Mutating a minibinder against a Solidesulfovibrio response regulator

The target comes from a Solidesulfovibrio response regulator with CheY-like receiver, AAA-type ATPase and DNA-binding domains. Its sequence, which may cover only one domain, is: MEHCVNRPKATLCIAERNANIRELLRREFAREGYGVVTAGSGAEVLMRLASPVGVDLLVLDDEIADPDGGSLVPLLTRLYPELAVVLHVYAGADAAGQGLRQVEKGGDFERLKAVVGEVLGAQAQAK

The starting binder is a helical miniprotein of 65 residues: DEEERQMKEAVKLAVRIIRKGDEEDEESFRRMLREKFKEYGISEKYFKIAYRILSKAVARRERRR

Modelled complex:
Amino acid sequence: MEHCVNRPKATLCIAERNANIRELLRREFAREGYGVVTAGSGAEVLMRLASPVGVDLLVLDDEIADPDGGSLVPLLTRLYPELAVVLHVYAGADAAGQGLRQVEKGGDFERLKAVVGEVLGAQAQAK
Amino acid sequence: DEEERQMKEAVKLAVRIIRKGDEEDEESFRRMLREKFKEYGISEKYFKIAYRILSKAVARRERRR
């Protein structure tokens, strides 16, 4: 992956089904100093998380399903219980019962970037 | 394309084995995954990553005694 050659402040996995939105998000977070890997499917998410590079936070589009057609969140909770996950959802989506931070898809990514920073900051304070 | 298809199939097979919840040992899981790779014609180059995913779930379950 051709990201920053220096150690980034954190490594994100951006899981978004739409290739154009995925590239826009990659650029936005890379500009903020994050290492970024991307995924267009649940299989790719699992591949990225299994990589030795390590992923500190996953931004997960709610249209991304696990490779067997179910919800990816329960699988991730089993495999990576300490992984920070921020859900990127369409307006009106009912994800309130999952206990994860949610950001509504919108016209720009400033709120998503703010929430990602908040979640990563909270993780660091909990140590 | 065919490489993307094979990578996705490899990961899918690992997830299915994880979901069975079997208490079989790690060597049995390795053998099952390799047999499925052969059955589905999946290139050996994807075995390492698929097995790493499977091993994560096996390690989480080995706390039982």
């Amino acid at each position: 992956m051709e990201h920053c050659v220096n150690r980034p402040k954190a490594t994100l996995c951006i899981a978004e089904r739409n290739a154009n939105i995925r590239e826009l998000l990659r650029r936005e977070f890379a500009r903020e100093g994050y290492g970024v890997v991307t995924a267009g499917s649940g299989a790719e998410v699992l591949m990225r998380l299994a990589s030795p590079v390590g992923v500190d936070l996953l931004v997960l589009d709610d249209e991304i399903a696990d490779p067997d057609g179910g919800s990816l969140v329960p699988l991730l909770t089993r495999l990576y219980p300490e992984l920070a996950v921020v859900l990127h959802v369409y307006a009106g989506a009912d994800a309130a019962g999952q206990g994860l931070r949610q950001v509504e898809k919108g016209g720009d990514f400033e709120r998503l970037k703010a929430v990602v920073g908040e979640v990563l900051g909270a993780q660091a304070q909990a140590k | 394309d065919e490489e993307e298809r094979q990578m996705k199939e490899a990961v899918k097979l690992a997830v299915r084995i994880i979901r069975k919840g079997d208490e079989e040992d790690e060597e049995s899981f390795r053998r099952m995954l390799r047999e499925k790779f052969k059955e589905y014609g999946i290139s050996e180059k994807y075995f390492k990553i698929a097995y790493r995913i499977l091993s994560k779930a096996v390690a989480r379950r080995e706390r039982r005694r």

The site combines a hydrophobic surface, including target Ala43, Leu46, Met47, Leu75 and Leu79, with an acidic loop carrying Asp66, Pro67 and Asp68. The binder meets it with helices 1 and 3. All structures and binding outcomes here are computed predictions, not measurements. Each design is made from, and compared with, the best one so far, called the parent sequence.

The first design combines V15T and R52M, and what they produce is much weaker predicted binding. In the parent, binder Val15 rests against target Pro67 and Leu75, while binder Arg52 touches target Ala50 and hydrogen-bonds to its backbone. The mutant has no reliable placement. Threonine brings a hydroxyl into a nonpolar contact and methionine cannot donate that hydrogen bond, so either could be responsible.

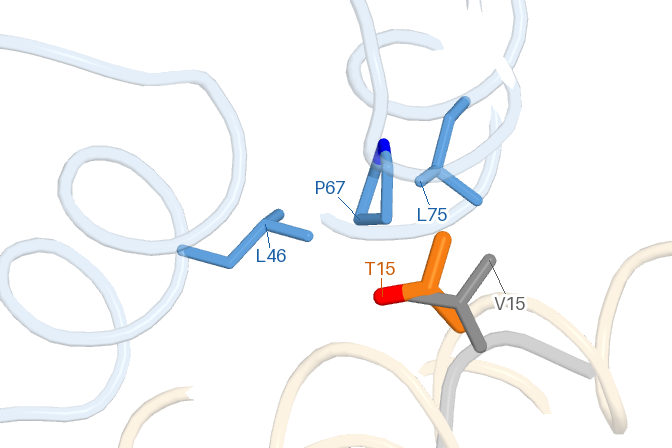
V15T beside target Leu46, Pro67 and Leu75, with the old side chain in gray, the new one in orange and target residues in blue. Only one of the repeated predictions is pictured each time, with dashes for its possible hydrogen bonds; a bond that most other predictions lack is treated as absent in the text.

Next comes I49V, with essentially no effect on affinity expected. Ile49, on binder helix 3, touches target Met47 and Ala50. Valine, one carbon smaller, reaches only Met47, which suggests that this position's contact with Ala50 adds little. The parent sequence stays as it is.

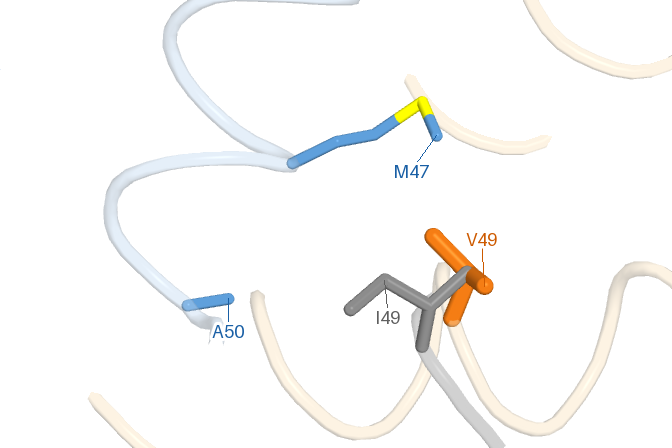
I49V near target Met47 and Ala50.

Binding after R16L and K56L is predicted to be far weaker. Binder Arg16 forms a salt bridge with target Asp68, and binder Lys56 lies against target Leu79 and Tyr80. With both changed to leucine, no dependable complex emerges. Losing the salt bridge is a plausible cost, but a branched leucine may also fit poorly where the flexible lysine lay.

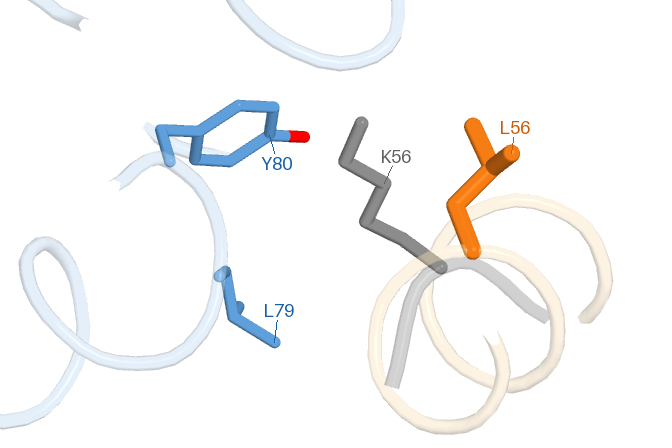
K56L, overlaid on the parent's pose, with target Leu79 and Tyr80.

Pairing M32E with I49V is favorable for modelled binding. Binder Val49 again touches target Met47, while position 32, on binder helix 2, makes no consistent target contact as either methionine or glutamate. Since I49V alone is neutral, the gain seems to come from M32E or from the combination, though the contacts do not explain it. Both mutations enter the parent sequence.

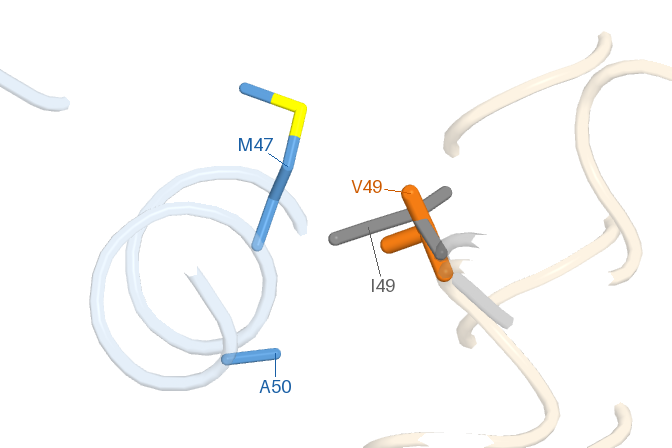
I49V, in the design that also carries M32E, with target Met47 and Ala50.

Introducing K8M into the binder sharply decreases its computed affinity. Lys8, on binder helix 1, sits against target Ala43, and with methionine there the binder's position becomes uncertain. The two side chains are similar in length, so the charge may matter, perhaps because target Glu44 is nearby, although the parent shows no salt bridge between them.

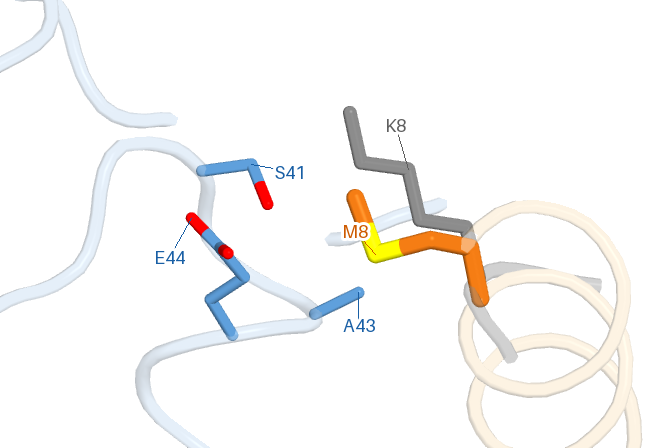
K8M among target Ser41, Ala43 and Glu44.

The likely effect of I53M is that binding gets much weaker. Ile53, on binder helix 3, presses against target Leu46, whereas the methionine design finds no convincing way to dock. Both residues are hydrophobic, so the difference probably lies in shape: a compact, branched isoleucine may fill this space better than a longer, more flexible chain.

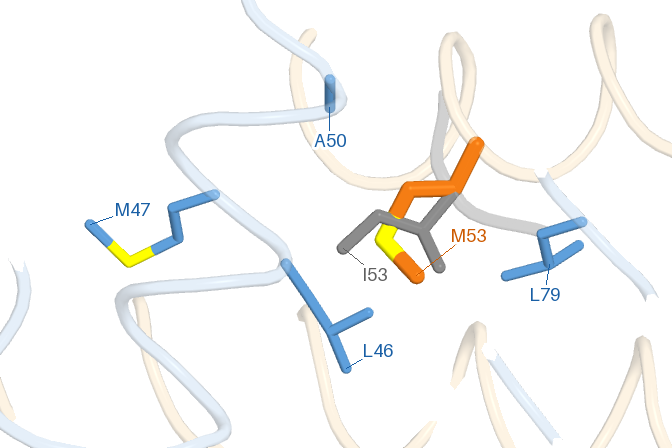
I53M with target Leu46, Met47, Ala50 and Leu79.

What A57G produces in the model is essentially unaltered binding. Binder Ala57 only grazes target Leu79, and glycine makes similarly faint contact with target Arg78 and Leu79. The methyl group appears to contribute little to the interface. The mutation is not carried forward.

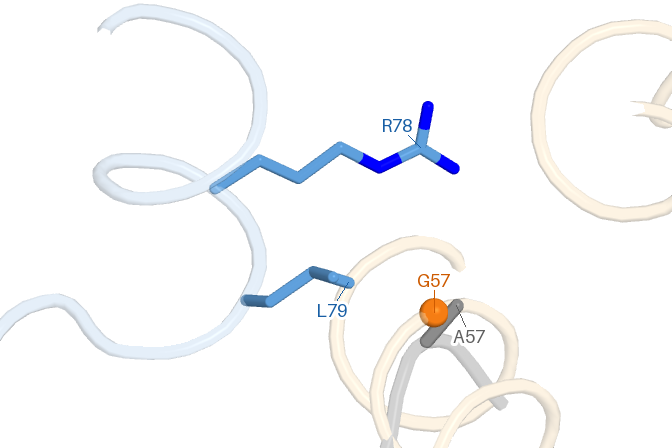
A57G next to target Arg78 and Leu79.

The expected effect of E4R with R19Y on affinity is strongly detrimental. In the parent, binder Glu4 lies near the like-charged target Glu44, and binder Arg19 forms a salt bridge with target Asp66. Reversing the charge at position 4 looks helpful on paper, yet the mutant cannot be placed reliably. Tyrosine's inability to keep the salt bridge may be the cause, but the two mutations are not separated.

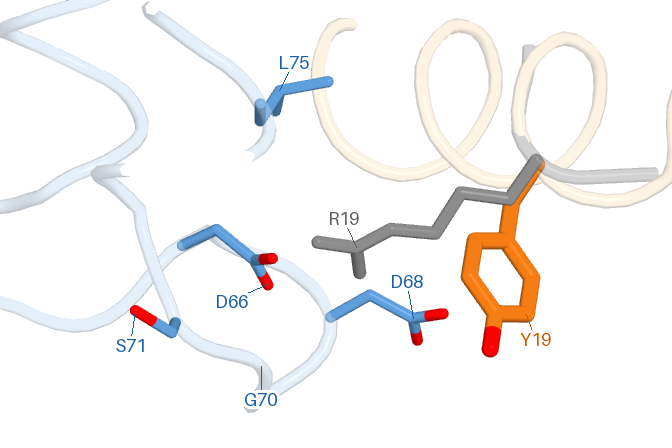
R19Y, superimposed on the parent's pose, with target Asp66, Asp68, Gly70, Ser71 and Leu75.

Modelled binding after K8I and V49I is weaker. Binder Ile8 keeps the lysine's contact with target Ala43, and binder Ile49 regains target Ala50 alongside Met47, but binder Arg52 loses a contact with target Pro52. Position 49 made little difference on its own earlier, so suspicion falls on removing Lys8. That would agree with K8M, though this pair cannot prove it.

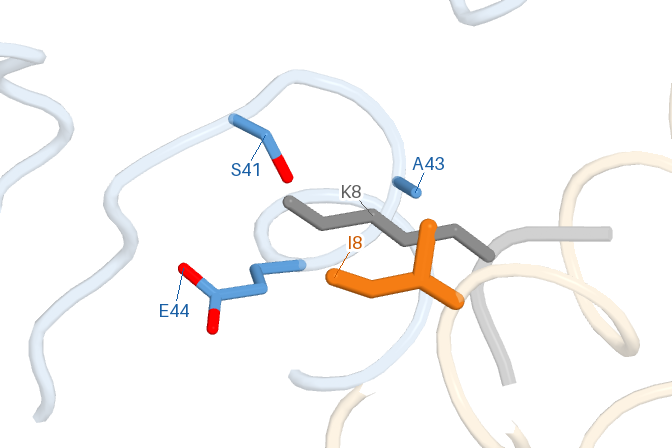
K8I near target Ser41, Ala43 and Glu44.

I18Q is predicted to be highly unfavorable for binding. Ile18, on binder helix 1, makes a hydrophobic contact with target Leu79, and the glutamine design yields no trustworthy complex. A polar amide is costly to bury without hydrogen-bond partners, and a leucine side chain offers none, which may account for the loss.

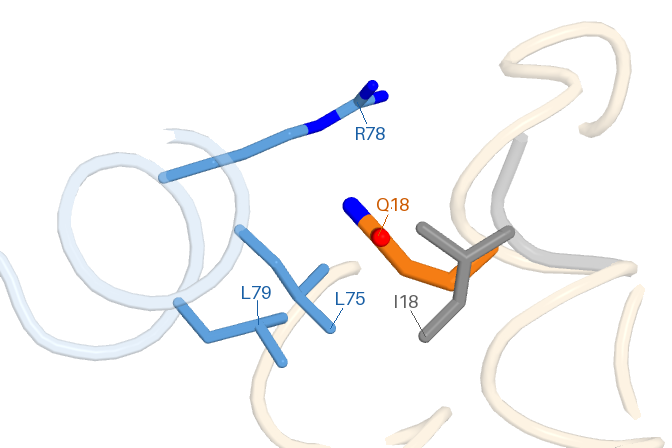
I18Q with target Leu75, Arg78 and Leu79.

Introducing E4K and R16L greatly decreases the binder's predicted affinity. The pair removes both the like-charge pairing of binder Glu4 with target Glu44 and the salt bridge from binder Arg16 to target Asp68, and no clear binding arrangement remains. Both designs containing R16L fare badly, which hints that the arginine matters, though each carries another mutation.

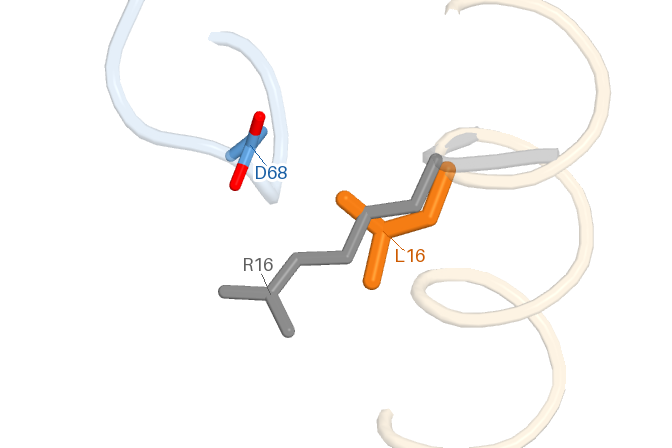
R16L beside target Asp68.

The likely effect of R60Q is that binding gets stronger. Binder Arg60 hydrogen-bonds to the backbone of target Arg78 and touches Pro81. Glutamine gives up that bond and settles against target Leu79 as well as Pro81. Binder Arg52 also loses its hydrogen bond to target Ala50. A shorter, neutral side chain may fit this edge well enough to outweigh both losses. R60Q joins the parent sequence.

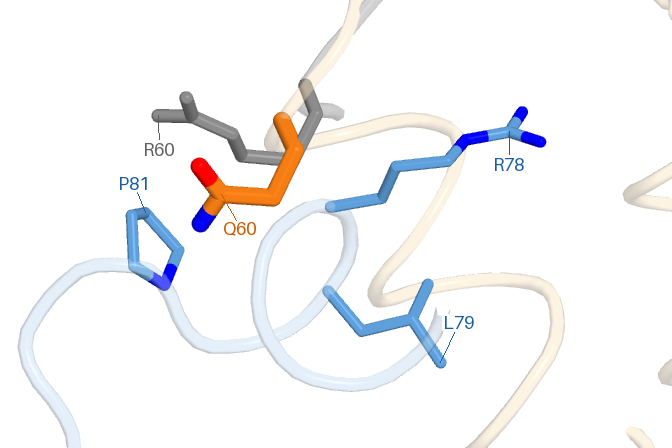
R60Q with target Arg78, Leu79 and Pro81.

Together, V11F and K12M produce much weaker computed binding. Binder Val11 nestles against target Ala43 and Leu46, and binder Lys12 lies along target Pro67 and Asp68. The mutant's placement is too uncertain to show new contacts. Phenylalanine may be too bulky for the valine's space, but a cost from K12M cannot be excluded.

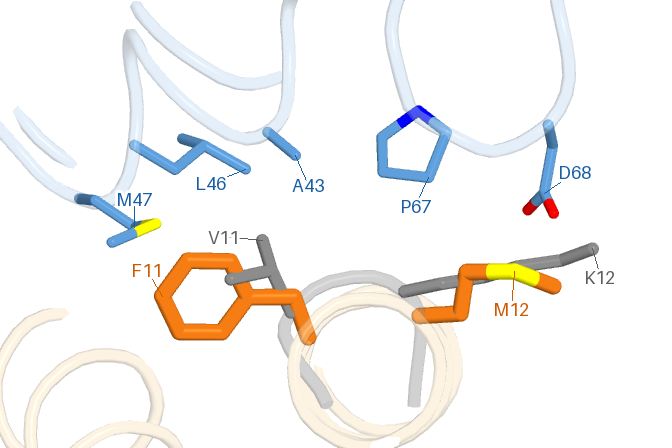
V11F and K12M with target Ala43, Leu46, Met47, Pro67 and Asp68.

From K56R, no appreciable effect on affinity is expected. The binder's new arginine keeps the lysine's contacts with target Leu79 and Tyr80 and adds a hydrogen bond to the Leu79 backbone. Such a bond may gain little if it merely replaces one to water. The parent sequence keeps Lys56.

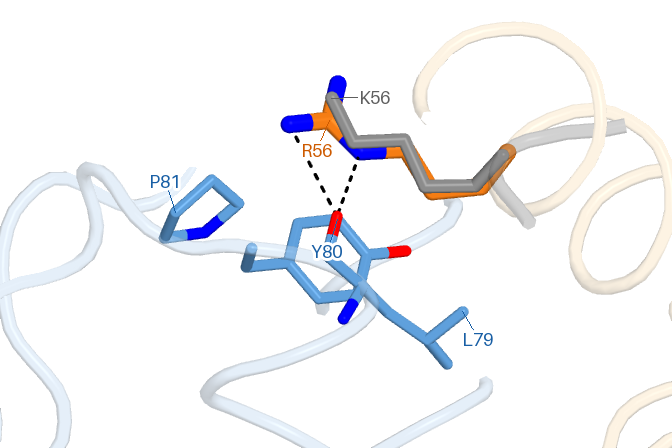
K56R alongside target Leu79, Tyr80 and Pro81.

Binding after R19Q and I53A is modelled as far weaker. Glutamine lacks the charge that pairs binder Arg19 with target Asp66, and alanine lacks most of the bulk that binder Ile53 sets against target Leu46. No credible docking results, and either loss could explain that.

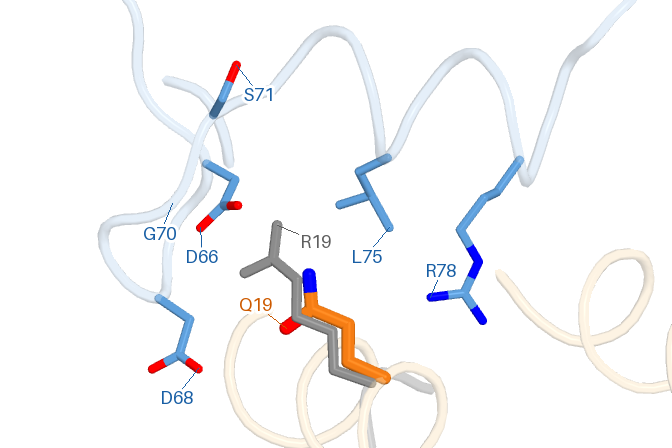
R19Q, overlaid on the parent's pose, with nearby target residues including Asp66, Asp68 and Arg78.

R19K is favorable for predicted binding. Where binder Arg19 pairs with target Asp66 alone, lysine forms salt bridges with both Asp66 and Asp68. Elsewhere, binder Arg63 gains a salt bridge with target Glu82, and binder Glu4 no longer sits close to target Glu44. Unlike tyrosine or glutamine, lysine preserves the positive charge, and its shorter reach may place that charge better between the aspartates. R19K is carried forward.

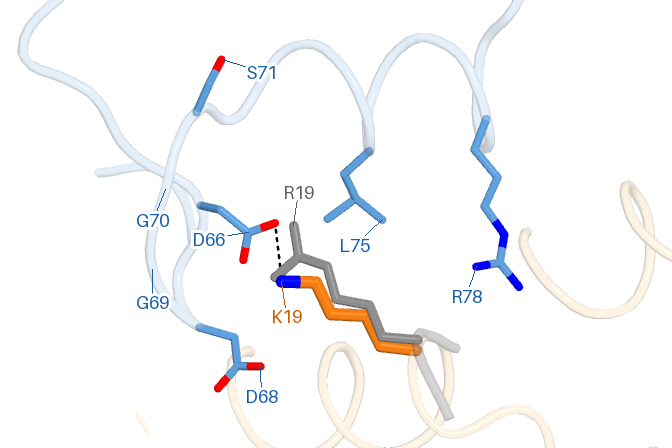
R19K with target Asp66, Asp68 and their neighbors, including Leu75 and Arg78.

Introducing D1S and K12L increases the binder's computed affinity. Binder position 1 has no lasting target contact before or after. Binder Lys12 touches only target Pro67 in the current parent, while leucine covers Pro67 and Asp68. Binder Arg52 also picks up target Pro52, and binder Arg16 loses its packing against target Asp68 but keeps the salt bridge. Leucine against a proline ring is an appealing explanation, though neither mutation is tested alone. Both join the parent sequence.

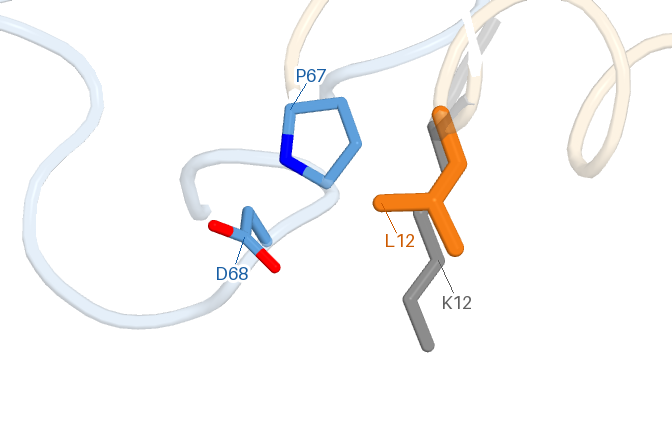
K12L next to target Pro67 and Asp68.

The likely effect of R16F is that binding gets far weaker. Binder Arg16 holds a salt bridge with target Asp68, whereas phenylalanine makes no persistent contact with the target, and binder Leu12 loses its contact with Asp68 too. This single mutation supports what the R16L designs suggest: a hydrophobic side chain seems a poor substitute for a positive charge facing the acidic loop. It is not kept.

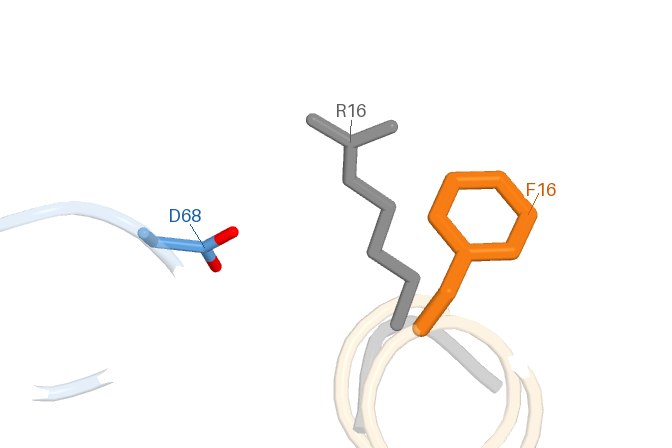
R16F beside target Asp68.

The best design overall carries D1S, K12L, R19K, M32E, I49V and R60Q. Its complex is modelled with confidence, and it is predicted to bind far better than the starting binder. Its sequence is: SEEERQMKEAVLLAVRIIKKGDEEDEESFRRELREKFKEYGISEKYFKVAYRILSKAVAQRERRR

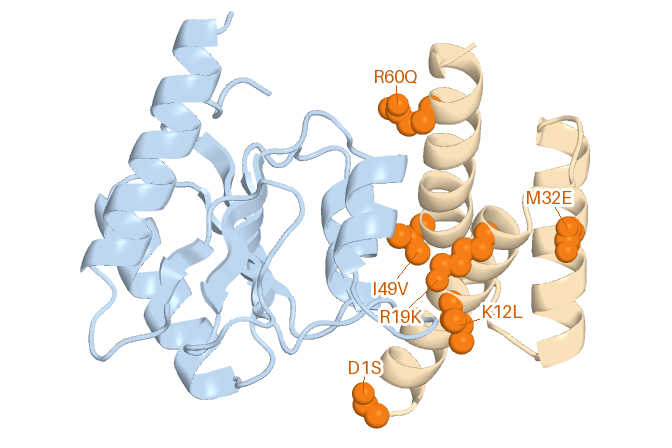
The whole final complex, with the target in pale blue, the binder in pale orange and the side chains that differ from the start as orange spheres.

For this target, the predictions favor a closely fitted hydrophobic face with positive charge beside it. Binder Met7 and Val49 meet target Met47, binder Val11 and Ile53 meet target Leu46, and binder Val15 and Ile18 meet target Leu75 and Leu79, respectively. Branched aliphatic side chains suit most of this face, with the clearest evidence at Ile18 and Ile53. Opposite target Asp66 and Asp68, the favored binder residues are arginine at 16 and lysine at 19, with leucine at 12 fitting against target Pro67.

Around the binder's rim, the predictions favor lysine at 8 and glutamine at 60, and accept lysine or arginine at 56 and alanine or glycine at 57. Glutamate at 32 accompanies a gain without steadily touching the target. They argue against a polar residue at 18, methionine at 53 and hydrophobic replacements at 8 or 16. On the weaker evidence of paired mutations, they also discourage a bulky ring at 11, a hydroxyl at 15 and loss of the charge at 19. Side-chain fit and well-placed charge appear to count for more here than extra hydrogen bonds to the target's backbone.